Researcher: The target is chorismate mutase from Streptomyces.

Target sequence: MPLDRTLDAQPDITDLRSRIDSIDTEISRLVAERRGHSHRIQRIRLDGGGPRTQLGRENEVIARYTDSLGSAGTALAHLLLTTCRGPLATAPAGTDDGDPEHRA

Starting minibinder sequence: GVKEGREYIEKNIKLLKKPIDKYVEKGENAPEEEKIEYEFAKLALKMYIRQWMRYLREEGVSPEEREKEYKEIYELLTDEMKKVFDEVKNE

Folding the sequences together gives this model.
């Protein structure tokens, strides 16, 4: 059988799958980071007298994904927003963000 | 408030109407890409309706005024979109 002389110029399937695995890991990490920031924003709003859905901001996020990925992007953005907002939109105020005892 | 929520949902219904109608008109004859766009458009519509209803509640809009808004928006929807609206309303 002849060798595939273009392997150095073209990634193989195993290589492409490894790249995708790395991307998925990064996506998951970024979603978790985004969720942390979203929860901090919600806590600040609760401390300041009440949370509100910011349709303008959410619409900007959704539009960015829609512009990039079409209708699939719109759905993805909605799932992302739901995931990052979570069921804890009414989380108690006054919890210290940097609880050092939790690091044990 | 109510006006901002109304503008939000009306705009997004209009954007999603085309891919939904396109698939409904073609049915089984639709290209696979149009089927995929339709499925995602329906999911997006569902989530826009959820977001809009939650927004109205968080803004303190009375149940009576919310039902008026729901009815008025419902009348803008095609039959296919009404099915999605009914699913969200019954959650």
């Amino acid at each position: 059988m002849p060798l595939d002389r273009t392997l150095d110029a073209q990634p193989d399937i195993t290589d492409l799958r490894s790249r995708i695995d790395s991307i998925d890991t990064e996506i998951s990490r970024l979603v978790a980071e985004r969720r942390g920031h979203s929860h901090r924003i919600q806590r600040i709003r609760l401390d300041g007298g009440g949370p509100r859905t910011q349709l303008g901001r959410e619409n900007e996020v959704i539009a960015r994904y829609t512009d990039s990925l079409g209708s699939a992007g719109t759905a993805l953005a909605h799932l992302l927003l739901t995931t990052c907002r979570g069921p804890l939109a009414t989380a108690p105020a006054g919890t210290d963000d940097g609880d050092p005892e939790h690091r044990a | 408030g109510v006006k901002e929520g109304r503008e939000y949902i009306e705009k997004n219904i209009k954007l999603l109407k085309k891919p939904i109608d396109k698939y409904v008109e073609k049915g089984e004859n639709a290209p696979e890409e149009e089927k995929i766009e339709y499925e995602f458009a329906k999911l997006a519509l569902k989530m826009y309706i959820r977001q809009w209803m939650r927004y109205l509640r968080e803004e303190g809009v009375s149940p009576e005024e919310r039902e008026k808004e729901y009815k008025e928006i419902y009348e803008l929807l095609t039959d296919e979109m009404k099915k999605v609206f009914d699913e969200v309303k019954n959650e």

Modeller: All structures and outcomes here are computed predictions, plausible but unconfirmed by measurement.

Researcher: What do p.Phe40Arg, p.Met47Val and p.Tyr55His do together in the binder's second helix?

Modeller: The modelled interaction gets weaker. Originally, Phe40 rests on the target's Ser71 and Ala72, Met47 on its His78 and Leu79, and Tyr55 on its Leu55. The mutant has no reliable placement, perhaps because charged or smaller side chains cover these helical surfaces poorly.

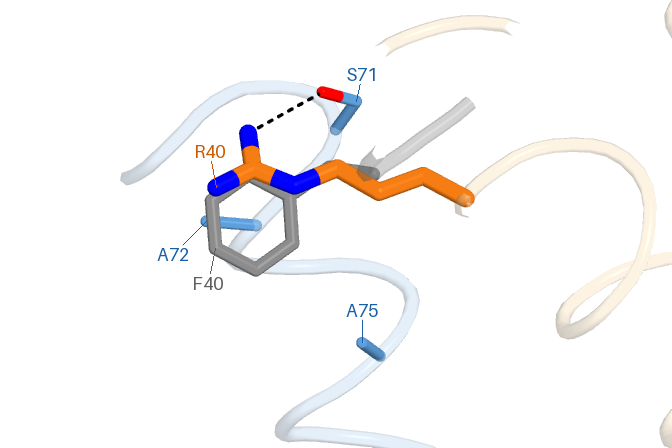
The p.Phe40Arg site, with the old side chain gray, the new one orange, and target Ser71, Ala72 and Ala75 blue. These views use one predicted model apiece and draw its polar contacts as dashes; some don't hold up in repeat predictions, and the text doesn't count them.

Researcher: And p.Arg54Lys, further along that helix?

Modeller: It is expected to reduce affinity. Arg54 hydrogen-bonds to target Thr53 and lies against target Arg85 despite their shared charge. Lysine keeps the charge but lacks the broad guanidinium group, which may matter, although its own contacts are uncertain.

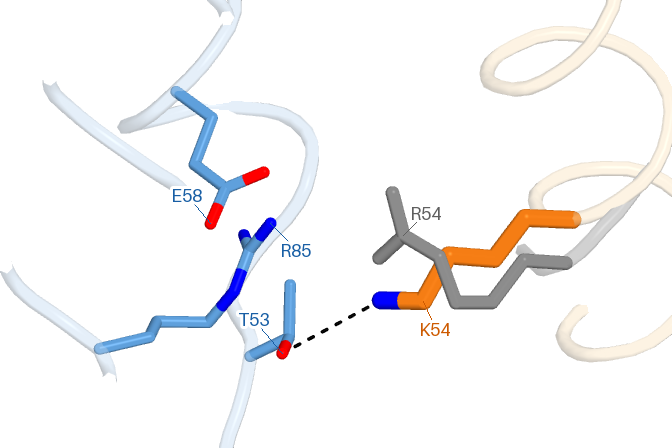
The p.Arg54Lys site with target Thr53, Glu58 and Arg85.

Researcher: What about the charge reversal p.Glu59Arg?

Modeller: Predicted binding is essentially unchanged. Binder Glu59 forms a salt bridge with Arg52 in a target loop, which arginine cannot reproduce. The mutant cannot be placed with confidence, so contacts do not explain the tolerance. The start remains the running best.

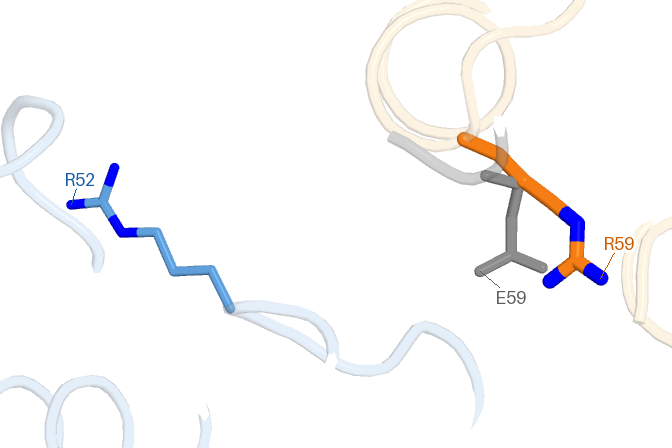
The p.Glu59Arg site with target Arg52.

Researcher: How does p.Tyr8Gln, in the first helix, fare with p.Ala44Thr and p.Tyr48Ile in the second?

Modeller: That mutant is inferior by the score. Tyr8 normally meets the target's Leu55 and Asn59, Ala44 its Thr74, and Tyr48 its Ile62, Thr74 and His78. Two rings go and position 44 grows, but without a dependable pose the cause stays unclear.

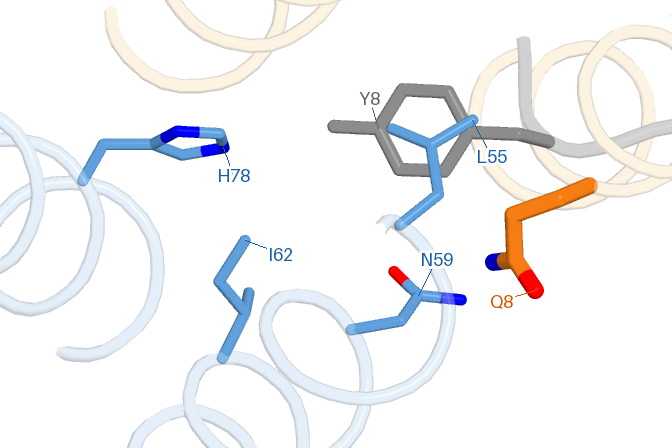
The p.Tyr8Gln site, overlaid on the earlier design's pose, with target Leu55, Asn59, Ile62 and His78.

Researcher: What follows from p.Phe40Ile, p.Met47Phe and p.Gln51Arg?

Modeller: The mutant is predicted to bind more weakly, in an uncertain orientation. Besides reshaping two hydrophobic contacts, it replaces Gln51, which touches target Leu55 and hydrogen-bonds to target Glu58. Arginine could in principle pair with that glutamate, but nothing shows that it does.

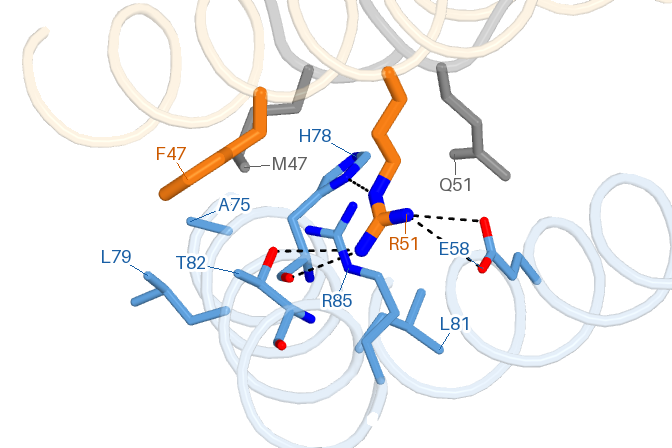
The p.Gln51Arg and p.Met47Phe sites with target Glu58, His78, Leu79 and Arg85.

Researcher: And p.Phe40Met, p.Met47Thr and p.Tyr48Phe?

Modeller: Affinity is expected to fall, and no clear binding mode emerges. Threonine is shorter and more polar than the methionine lying on target His78 and Leu79, position 40 loses its ring, and position 48 loses its hydroxyl. Any of these could contribute.

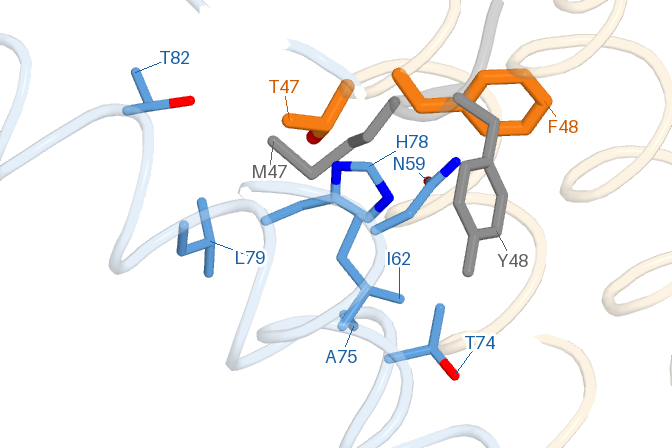
The p.Tyr48Phe and p.Met47Thr sites with target Ile62, Thr74, His78 and Leu79.

Researcher: How about p.Tyr48His, p.Arg54Gln and p.Glu59Tyr?

Modeller: Together they weaken the modelled interaction. Histidine keeps a ring at position 48, while the other substitutions replace the binder's polar partners for target Thr53 and Arg52. The new geometry is too doubtful to show what matters most.

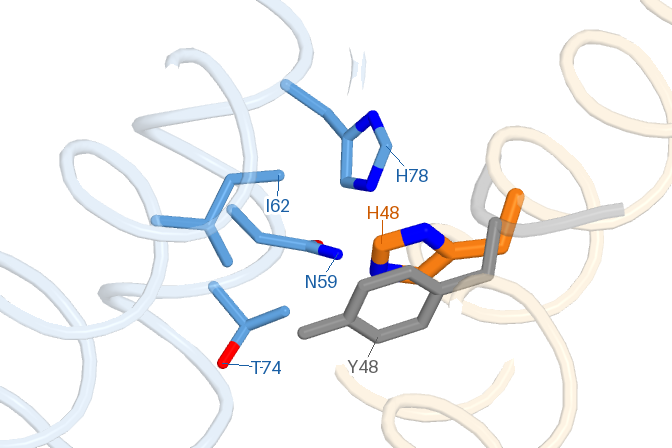
The p.Tyr48His site with target Asn59, Ile62, Thr74 and His78.

Researcher: What happens with p.Phe40Ser, p.Met47His and p.Gln51Tyr?

Modeller: By the score, this is inferior to the start, which stays the running best. Two hydrophobic side chains become more polar, and a bulky ring replaces the amide bonded to target Glu58. Poorer packing is plausible, though the complex is not reliably defined.

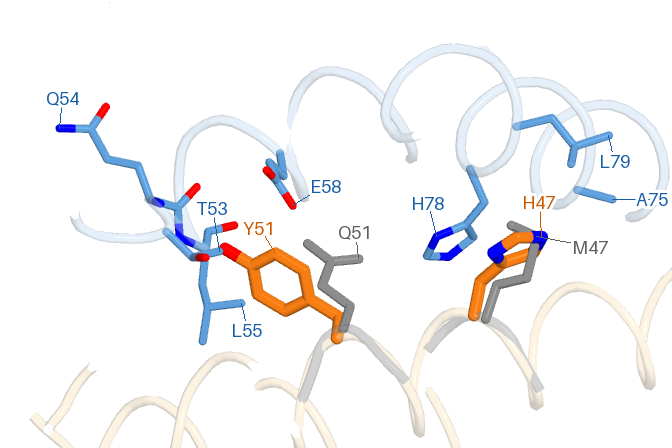
The p.Gln51Tyr and p.Met47His sites, overlaid on the earlier design's pose, with target Leu55, Glu58, His78 and Leu79.

Researcher: What does p.Tyr48Ala do?

Modeller: The modelled interaction gets much stronger, making this the running best. Tyrosine lay against target Ile62, Thr74 and His78, whereas alanine only grazes His78. The binder shifts: its Asn12 now hydrogen-bonds to target Asn59 and His78, its Leu16 reaches target Thr74, and its Arg54 stops pressing on target Arg85. Despite its own contacts, the tyrosine probably held the first helix away from the target.

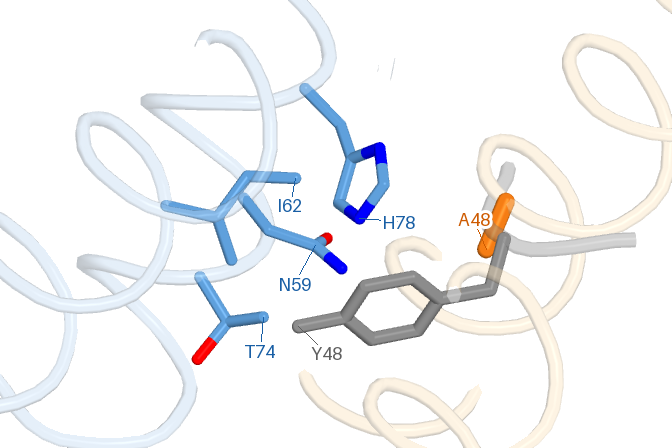
The p.Tyr48Ala site with target Asn59, Ile62, Thr74 and His78.

Researcher: With Ala48 carried forward, what about p.Met47Val?

Modeller: Weaker binding is predicted. In the running best, Met47 spans target Ala75, His78 and Leu79, but valine reaches only His78. A long, flexible hydrophobic chain seems to suit this stretch of helix, and methionine stays.

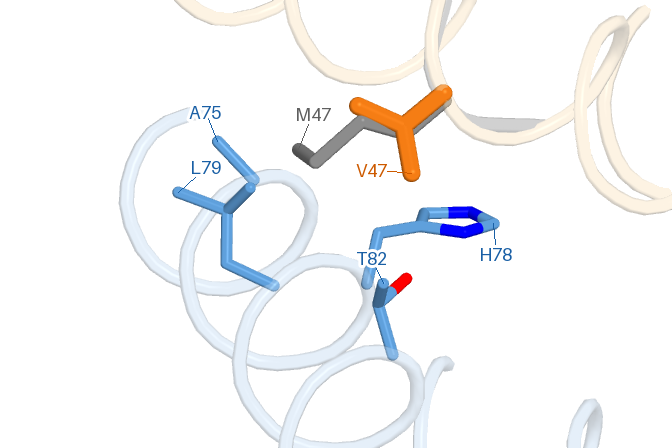
The p.Met47Val site with target Ala75, His78, Leu79 and Thr82.

Researcher: And p.Phe40Ile alone?

Modeller: It is expected to reduce affinity sharply. Phe40 covers target Ser71, Ala72 and Ala75, which isoleucine merely brushes. Binder Glu37 also loses its hydrogen bond to the target's Ser71 backbone, and binder Leu43 leaves target Ala75. A flat ring probably fits over these small residues better than a branched chain.

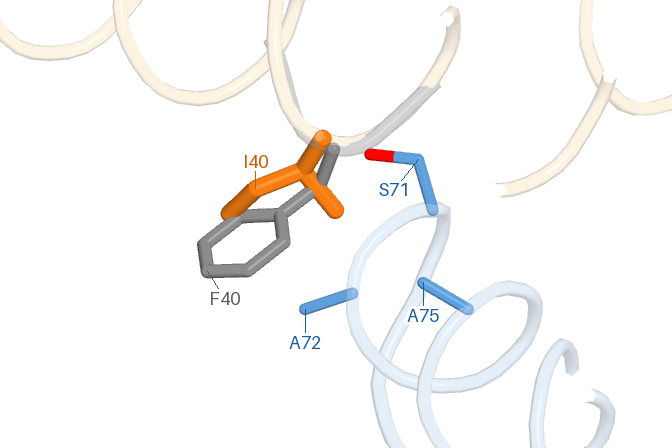
The p.Phe40Ile site, with the old binder overlaid on the new pose, beside target Ser71, Ala72 and Ala75.

Researcher: How does p.Lys11Ile fare in the first helix?

Modeller: It is superior by the score and joins the running best. Both side chains rest on target Asn59, and binder Tyr55 loses contact with target Thr53, so the contacts do not explain the gain. An uncharged, less flexible residue may simply suit this spot.

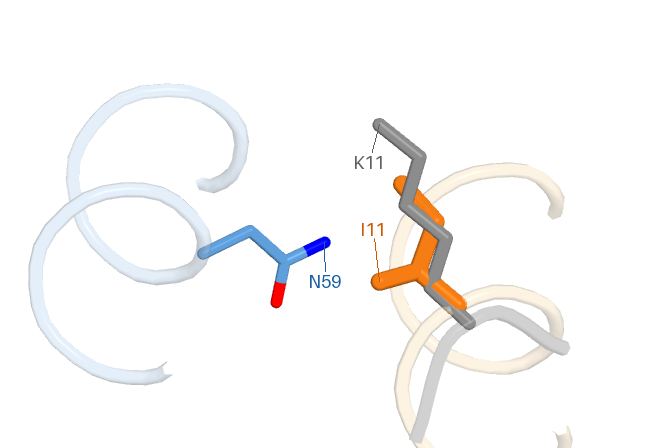
The p.Lys11Ile site with target Asn59.

Researcher: What about p.Leu16His in that helix, with p.Phe40Leu and p.Glu58Gly in the second?

Modeller: The mutant is predicted to bind far more weakly. His16 keeps leucine's contact with target Thr74, while position 40 moves from target Ser71 and Ala72 to Ala72 and Ala75. Binder Glu58 lay on target Leu88, but glycine only skims target Pro92 and Ala93. As the binder shifts, its Tyr55 regains target Thr53 and its Glu37 loses hydrogen bonding to target Ser71. The missing ring is a suspect, though glycine can also destabilize a helix.

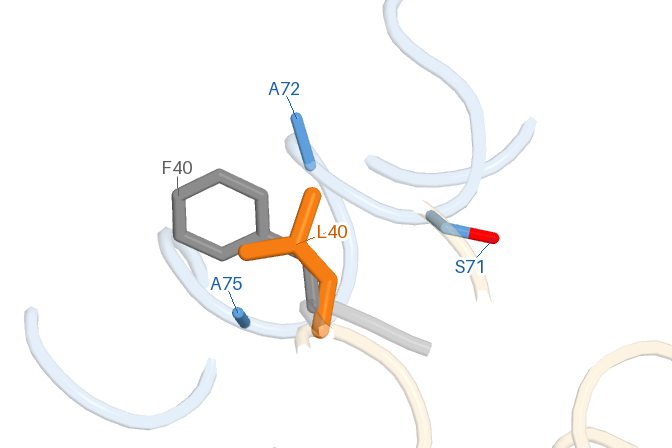
The p.Phe40Leu site with target Ser71, Ala72 and Ala75.

Researcher: And p.Ala44Leu?

Modeller: The modelled interaction gets much weaker, so the running best stands. Ala44 sits against target Thr74 and Ala75. With leucine there is no convincing placement, suggesting that the space between the helices is too narrow for it.

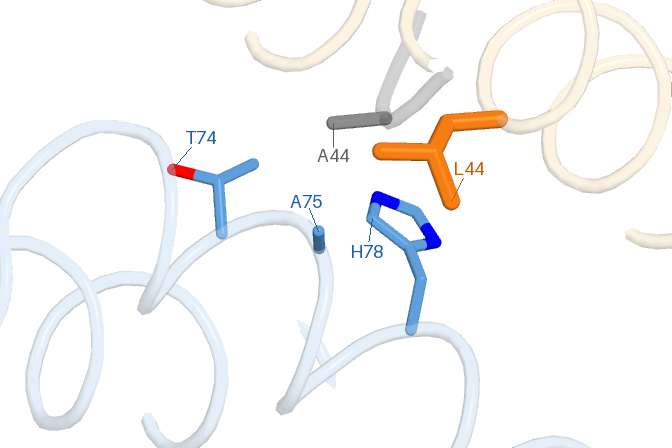
The p.Ala44Leu site with target Thr74, Ala75 and His78.

Researcher: What do p.Ile11Phe, p.Ala44Ser and p.Glu58Ile do together?

Modeller: They are expected to enhance affinity, and all are carried forward. Phe11 keeps target Asn59 and adds its Ile62. Ser44, still small, trades alanine's packing for a hydrogen bond to the target's Ala75 backbone. Ile58 rests on target Thr90 and Ala91 instead of Leu88. Binder Phe40 regains target Ala75, binder Leu16 leaves target Thr74, and binder Glu37 now touches target Ser71 without hydrogen bonding. Broader hydrophobic contact may help, but no single substitution can take the credit.

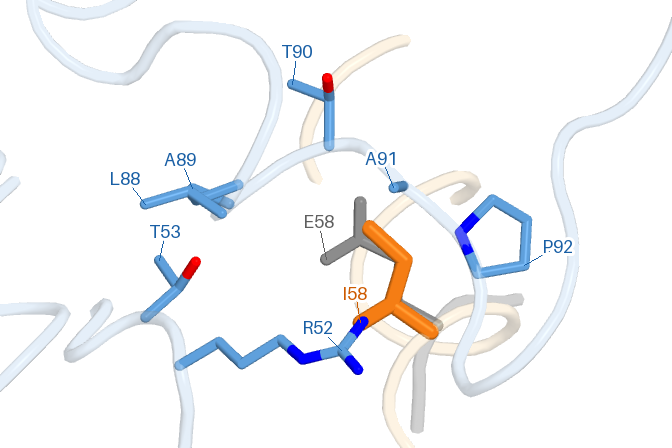
The p.Glu58Ile site with target Arg52, Leu88, Thr90 and Ala91.

Researcher: How about p.Ile58Thr?

Modeller: It is about level by the score, so isoleucine stays. Threonine gives up target Thr90 and Ala91 and hardly reaches target Arg52, while binder Ser44 gains contact with target Thr74. This suggests that the packing at position 58 is dispensable.

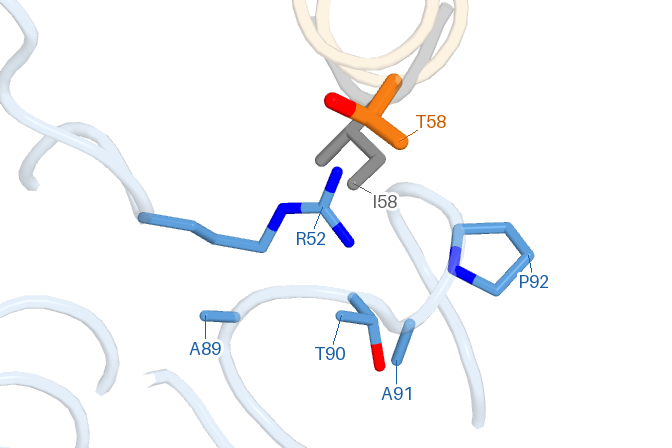
The p.Ile58Thr site with target Arg52, Thr90 and Ala91.

Researcher: Which design is best overall?

Modeller: The one carrying p.Lys11Phe, p.Ala44Ser, p.Tyr48Ala and p.Glu58Ile relative to the start. It is predicted to bind far more tightly, with a confidently modelled interface.

Its sequence: GVKEGREYIEFNIKLLKKPIDKYVEKGENAPEEEKIEYEFAKLSLKMAIRQWMRYLRIEGVSPEEREKEYKEIYELLTDEMKKVFDEVKNE

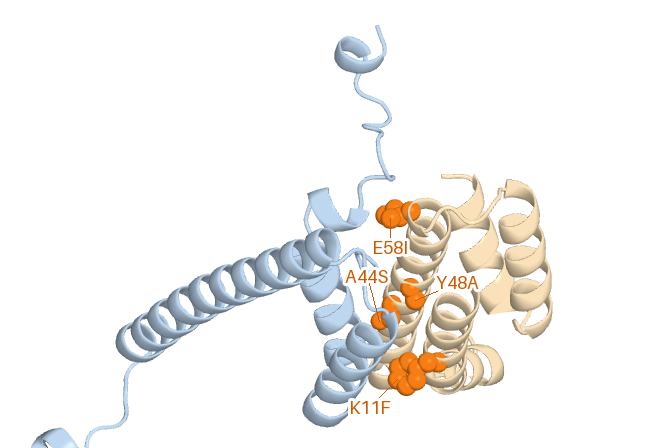
The whole final complex, with the target pale blue, the binder pale orange, and side chains that differ from the start as orange spheres.

Researcher: What does this target want from a binder?

Modeller: The predictions favor small residues at the center of the binder's second helix: alanine at 48, and alanine or serine at 44. Beside them, they favor an aromatic ring at 40 over target Ser71, Ala72 and Ala75, and a long hydrophobic chain at 47 across target Ala75, His78 and Leu79. In the first helix, they prefer a hydrophobic residue at 11, next to Asn12 and its hydrogen bonds to target Asn59 and His78.

Binder Tyr8 and Tyr55 cover target Leu55, and binder Gln51 hydrogen-bonds to target Glu58 and Arg85, though none is varied alone. Arginine outperforms lysine at binder position 54 in the starting design, while position 58 accepts isoleucine or threonine. The predictions argue against bulk at 44 or 48, shortening Met47 and removing the Phe40 ring.